# A nanobody against a carboxypeptidase regulatory-like domain

## The starting design

The target is a carboxypeptidase regulatory-like domain-containing protein from a Planctomycetota bacterium, and the binder is a 118-residue nanobody.

Target sequence: MTASRFPAALLVGLVAFAGCNARTGSISGTVTVDGVPIGNGSVTIVGAQGTPASASIVAGEYRVEKVPIGPARIAVRSLPPPSMMAPPPKPGSGDGPATVPPTFEPLPDRYLTPEQSGLSLEVVAGEQQHDITVTAK

Starting nanobody: EVQLVESGGGLVQPGGSLRLSCAASGYTLRNNMVGWYRQAPGKGREFVAAILIEFLTEYADSVKGRFTISRDNSKNTVYLQMNSLRAEDTAVYYCAALLDYRKPLVYWGQGTQVTVSS

Residues are numbered sequentially along each chain, without an antibody numbering scheme. All structures and binding outcomes here are computer predictions, not measurements.

The nanobody lies across a proline-rich stretch of the target and the strands beside it. Its framework residues Tyr37, Arg45, Phe47 and Trp108 cover the target from Pro82 to Pro89. In CDR1, Asn31 hydrogen-bonds through the backbone to target Arg77, and Met33 rests against target Pro80 and Met85. CDR2 meets the strands at target Ala55, Ser56 and Arg77, while CDR3 reaches target Pro80, Phe104 and Pro106.

Each mutant is compared with the template, the best design up to that point. Changes are always in the binder.

## Leu98 to Arg

With Leu98 changed to Arg, the binder is predicted to underperform the template by a wide margin. Leu98, in CDR3, lies against target Pro80, and the mutant cannot be placed reliably on the target. A long, charged side chain probably fits badly where leucine covers a nonpolar ring.

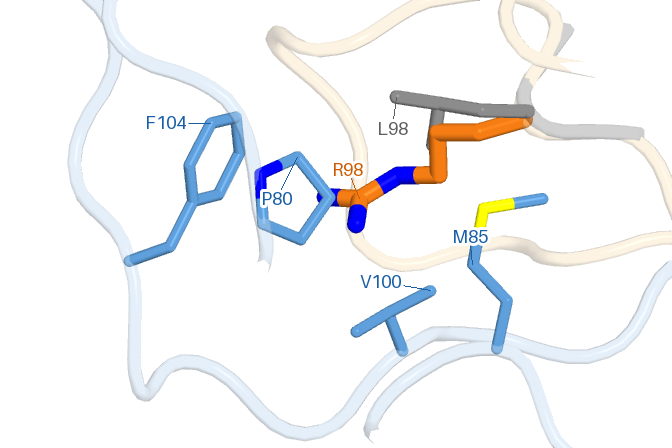
Leu98 to Arg near target Pro80, Met85, Val100 and Phe104, with the old side chain gray, the new one orange and target residues blue. These views use one predicted model apiece and draw its polar contacts as dashes; some don't hold up in repeat predictions, and the text doesn't count them.

## Phe55 to Tyr and Glu58 to Tyr

After Phe55 to Tyr and Glu58 to Tyr, both in CDR2, the predicted affinity is much lower. In the template, Phe55 has no stable contact and Glu58 hydrogen-bonds to target Ser56. No dependable pose emerges for the mutant. Replacing that carboxylate with a bulky ring may be costly, but this pair cannot separate the two changes.

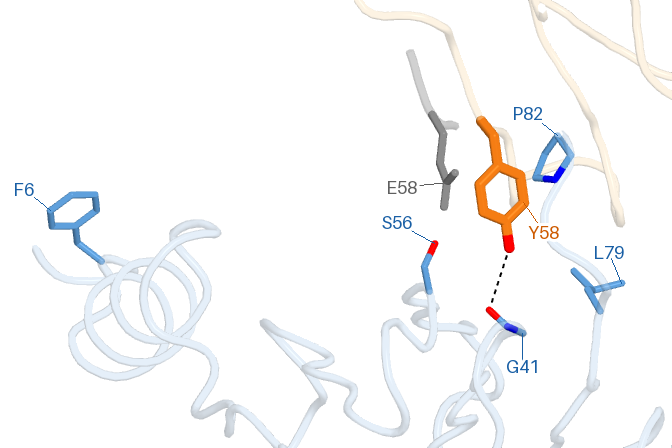
Glu58 to Tyr, with target Gly41, Ser56, Leu79 and Pro82.

## Ile53 to Thr

Ile53 to Thr, in CDR2, favors binding in the model. Isoleucine leans on target Arg77, whereas threonine only brushes Ser42, Arg77 and Leu79. Meanwhile, binder Phe55 gains contact with target Thr44. A smaller, more polar residue may let the loop settle against the strands, so that less contact at one position benefits its neighbor. This mutant becomes the template.

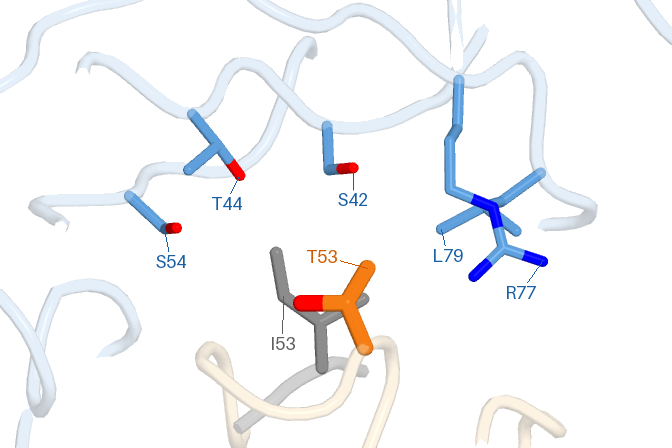
Ile53 to Thr, with target Ser42, Thr44, Ser54, Arg77 and Leu79.

## Phe55 to Tyr

Our calculations indicate that Phe55 to Tyr alone is about neutral toward complex formation. Phenylalanine now touches target Thr44 and Pro52, and tyrosine keeps only Pro52. Elsewhere, binder Val106 gains a backbone hydrogen bond to target Ala98. The template keeps Phe55. Tolerance of the hydroxyl points to Glu58 to Tyr as the likelier problem in the earlier pair, although that pair was made on a different template.

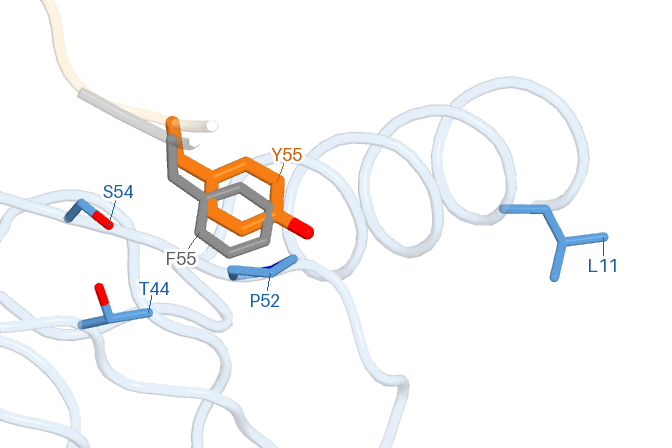
Phe55 to Tyr, with target Thr44, Pro52 and Ser54.

## Gly35 to Ser

As for Gly35 to Ser, at the end of CDR1, the binder is expected to bind worse. Both residues merely graze target Met85. Binder Tyr101 gains a hydrogen bond to the backbone of target Ser78, but Phe55 loses target Thr44. The local contacts do not explain the loss, and Gly35 stays.

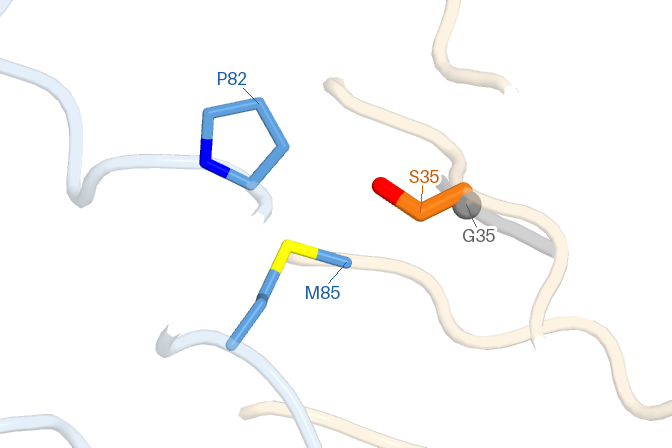
Gly35 to Ser, with target Pro82 and Met85.

## Tyr101 to Leu and Pro104 to Trp

The computed outcome of Tyr101 to Leu with Pro104 to Trp, both in CDR3, is an improvement. Leu101 keeps the tyrosine's contacts with target Phe104 and Pro106 and adds Pro80. Binder Pro104 touches target Phe104, whereas Trp104 spreads across Pro80, Met84, Met85 and Pro102.

The pose shifts, bringing binder Leu52 and Glu58 onto target Pro82 and binder Phe47 onto Ser83. The Asn31 hydrogen bond, the Phe55 contact with target Thr44 and a salt bridge from binder Arg102 to target Asp109 are lost. Covering more proline and methionine surface plausibly outweighs these losses, though neither change can take sole credit. Both enter the template.

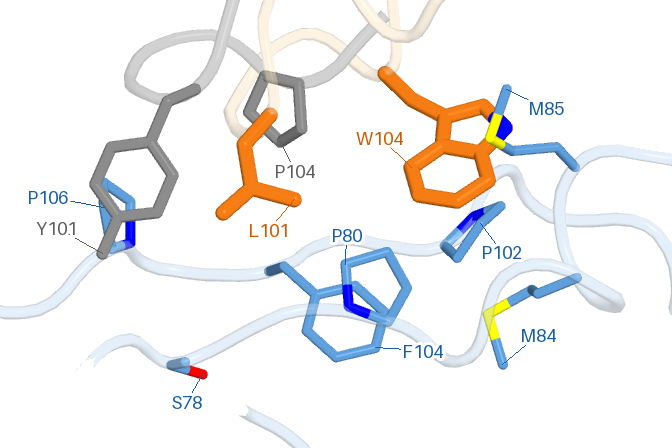
Tyr101 to Leu and Pro104 to Trp, with target Pro80, Met84, Met85, Pro102, Phe104 and Pro106.

## Leu56 to His

Carrying Leu56 to His in CDR2, the binder outperforms the template in the prediction. Histidine preserves leucine's contacts with target Ser54, Ala55 and Ser56, and also reaches Ser42 and hydrogen-bonds to it. An imidazole seems well suited to these serine-rich strands, offering both a flat face and polar nitrogens. Binder Asn31 and Thr53 engage target Arg77 and Phe55 regains Thr44, although Glu58 leaves Pro82. His56 is carried forward.

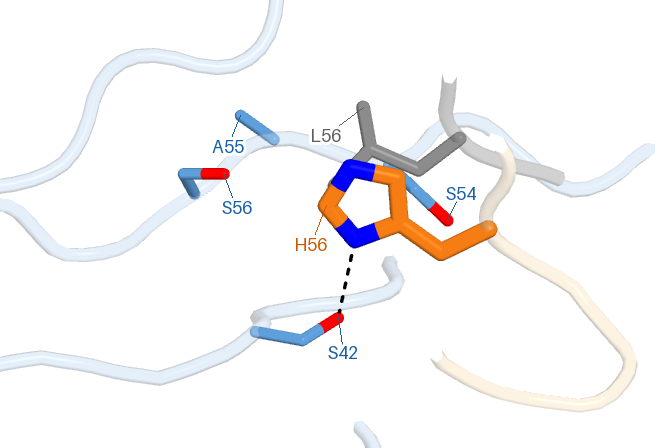
Leu56 to His, with target Ser42, Ser54, Ala55 and Ser56.

## Leu101 to Lys

After Leu101 to Lys, the modelled affinity is about the same. Leucine touches target Pro80, Phe104 and Pro106, while lysine finds no lasting partner. In a shifted pose, binder Met33 gains target Leu79 and Pro82 and Tyr37 gains Pro87, while Leu52, Trp104 and Trp108 each lose some contact. These exchanges may balance out, and the leucine's own contacts appear dispensable. The template retains Leu101.

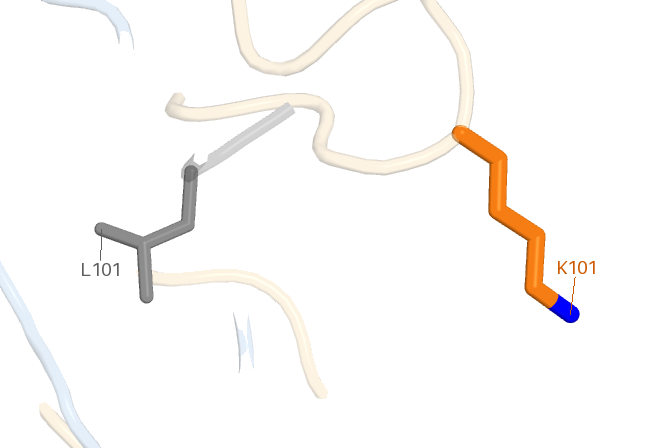
Leu101 to Lys, with the old binder laid onto the new pose and no target residue close enough to draw.

## Leu52 to Ala

Leu52 to Ala, in CDR2, is predicted to strongly disfavor binding. Leucine sits against target Pro82, but alanine makes only glancing contact with Arg77 and Leu79. The pose moves, binder Asn31 and Thr53 lose their hold on target Arg77, and His56 loses its bond to Ser42. Leucine's bulk probably helps keep the neighboring loops aligned with the target, and it stays.

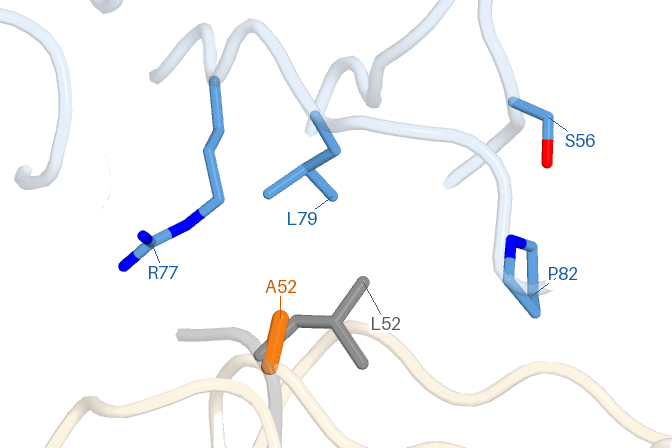
Leu52 to Ala, with target Ser56, Arg77, Leu79 and Pro82.

## Phe55 to Thr

Our calculations indicate that Phe55 to Thr disfavors complex formation. In this template, Phe55 contacts target Thr44, Pro52 and Pro114 and makes a backbone hydrogen bond with Ser54. Threonine only skims Ser56. As the pose shifts, binder Thr53 trades target Arg77 for a hydrogen bond to Ser56, and His56 loses its bond to Ser42. Threonine is probably too short to span the ring's site, and it is not kept.

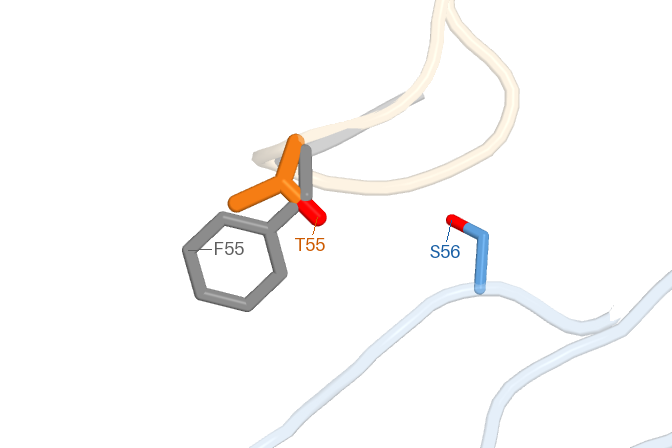
Phe55 to Thr beside target Ser56, with the old binder laid onto the new pose.

## His56 to Val

With His56 to Val, the binder ends up with much worse predicted binding. Valine retains only target Ser56, giving up Ser54, Ala55 and the hydrogen bond to Ser42. Binder Thr53 and Phe55 lose contacts too, and a restored salt bridge from Arg102 to target Asp109 does not compensate. Histidine, which stays, now ranks above both leucine and valine, suggesting that reach and hydrogen bonding matter here.

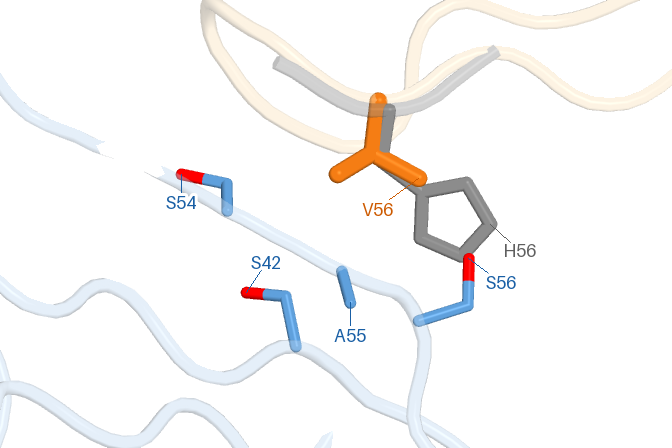
His56 to Val, with target Ser42, Ser54, Ala55 and Ser56.

## Asn31 to Trp and Thr53 to Leu

The modelled outcome of Asn31 to Trp with Thr53 to Leu is a large loss. Trp31 lacks asparagine's backbone hydrogen bond to target Arg77 and has no consistent contact. Leu53 keeps Arg77 and adds Ser42 and Leu79, but binder Phe55 loses target Thr44, Pro52 and Ser54. Extra bulk at position 53 may displace Phe55, echoing the comparison of isoleucine with threonine, though Trp31 could also be responsible. Neither change is kept.

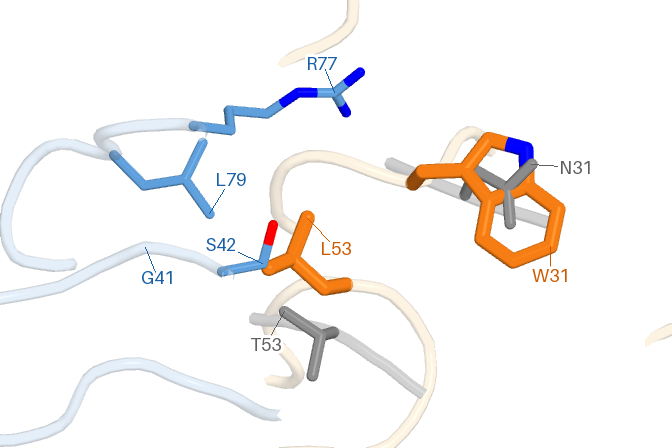
Asn31 to Trp and Thr53 to Leu, with target Gly41, Ser42, Arg77 and Leu79.

## Met33 to Glu

Given Met33 to Glu in CDR1, the binder is computed to fall far short of the template. Methionine nestles against target Pro80 and Met85, and with glutamate the model finds no trustworthy arrangement of the complex. As with Leu98 to Arg, the likely cost is burying a charge against this nonpolar patch. Met33 remains.

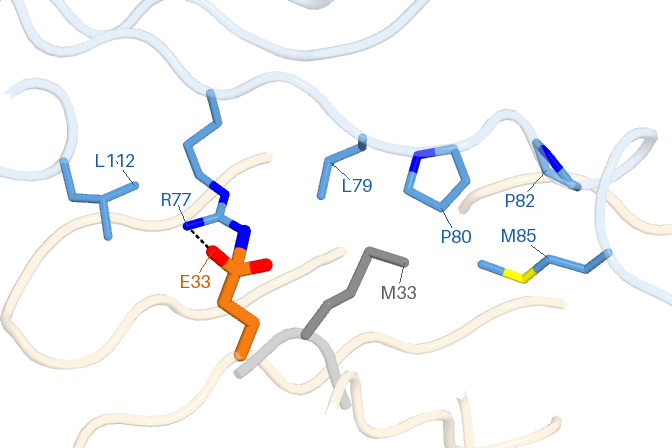
Met33 to Glu, with target Arg77, Leu79, Pro80, Pro82 and Met85.

## Ala50 to Phe

After Ala50 to Phe in CDR2, the expected affinity is far lower. Alanine's methyl group already meets target Pro82, and the mutant's position on the target is left uncertain. There is probably no room for a phenyl ring, however well its chemistry might suit proline. Ala50 stays.

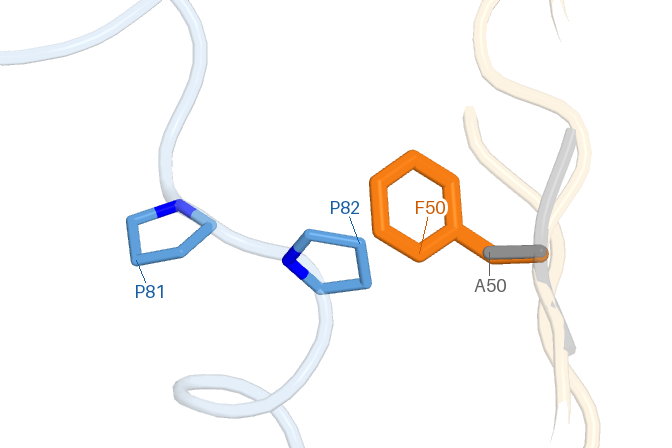
Ala50 to Phe near target Pro81 and Pro82, with the mutant laid onto the template's pose.

## Phe55 to Leu

Phe55 to Leu heavily disfavors binding in the calculation. Leucine loses target Thr44, Pro52 and Pro114 and only lightly meets Ser54 and Ser56. The pose shifts, separating binder Thr53 from target Arg77 and breaking the His56 bond to Ser42. Since tyrosine is tolerated on an earlier template while threonine and leucine both lose, the site seems to need an aromatic ring rather than hydrophobicity alone. Phe55 is retained.

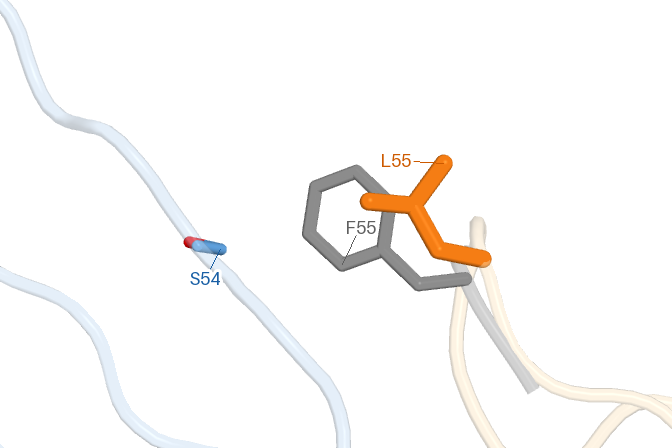
Phe55 to Leu beside target Ser54, with the old binder laid onto the new pose.

## Glu58 to Arg and Ala97 to Val

Our calculations indicate that Glu58 to Arg with Ala97 to Val strongly disfavors complex formation. Arg58 exchanges glutamate's hydrogen bond to target Ser56 for one to Asn40, and touches Pro82. In CDR3, position 97 has only marginal contact with target Met85 either way. The pose changes, and binder Thr53 and Phe55 lose contacts with target Arg77, Thr44 and Pro52. Arginine may pull CDR2 out of place, but the valine's share is unknown. Neither change is adopted.

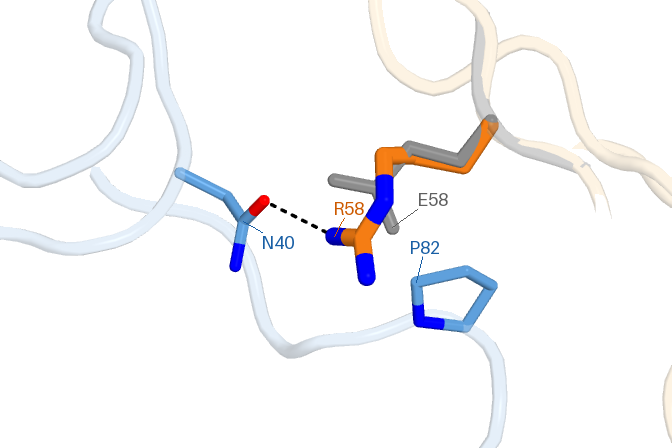
Glu58 to Arg near target Asn40 and Pro82, with the old binder laid onto the new pose.

## Leu52 to Ser and Ala96 to Gly

As for Leu52 to Ser with Ala96 to Gly, the binder is predicted to bind much worse. Ser52 gives up target Pro82 and hydrogen-bonds to Ser56, while CDR3 position 96 remains at the fringe of target Met85. In the altered pose, binder Asn31 and Thr53 lose target Arg77 and Met33 loses Pro80. The resemblance to Leu52 to Ala suggests that shrinking the leucine is again costly, although Gly96 may contribute. The template is unchanged.

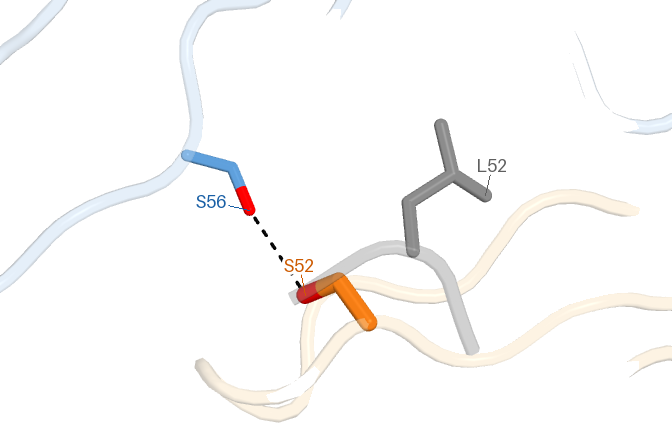
Leu52 to Ser beside target Ser56, with the old binder laid onto the new pose.

## The final design

The best design combines Ile53 to Thr, Leu56 to His, Tyr101 to Leu and Pro104 to Trp. Its predicted binding is far better than that of the starting nanobody, and its interface is modelled with confidence.

Final nanobody: EVQLVESGGGLVQPGGSLRLSCAASGYTLRNNMVGWYRQAPGKGREFVAAILTEFHTEYADSVKGRFTISRDNSKNTVYLQMNSLRAEDTAVYYCAALLDLRKWLVYWGQGTQVTVSS

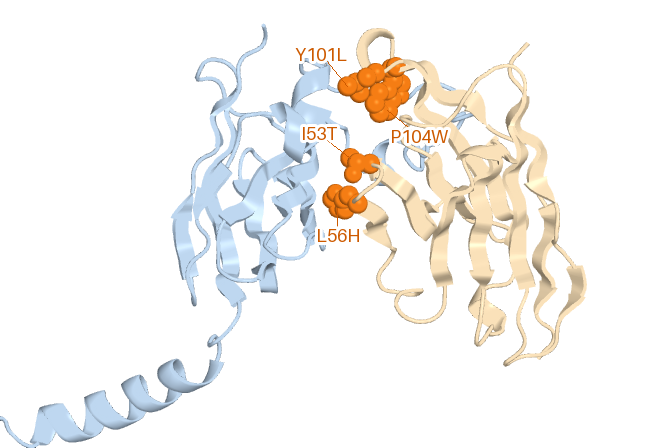
The final complex, with the target pale blue, the binder pale orange and side chains that differ from the start as orange spheres.

## What this target wants from a binder

The predictions favor nonpolar cover for the target's Pro80 to Met85 stretch. Binder Met33, Leu98 and Trp104 gather around Pro80 and Met85, with framework Tyr37, Phe47 and Trp108 extending the surface. Trp104 arrives only as part of a pair, but its broad contacts and the tolerance of lysine at 101 make it the likelier contributor. Around target Pro82, size matters: a small alanine is preferred at binder position 50 and a full leucine at 52.

On the target's strands, the predictions favor a compact threonine at binder position 53 beside Arg77, an aromatic ring at 55 toward Thr44 and Pro52, and histidine at 56 to hydrogen-bond with Ser42. Asn31 and Glu58 supply hydrogen bonds to target Arg77 and Ser56 and seem worth keeping, though they are changed only in pairs.

The models argue against charge at binder positions 33 and 98, bulk at 50, small residues at 52, serine at 35, and leucine or threonine at 55. They also warn against valine at 56 and against judging a change by its own new contacts, since several mutants gain one while dislodging the rest of CDR2.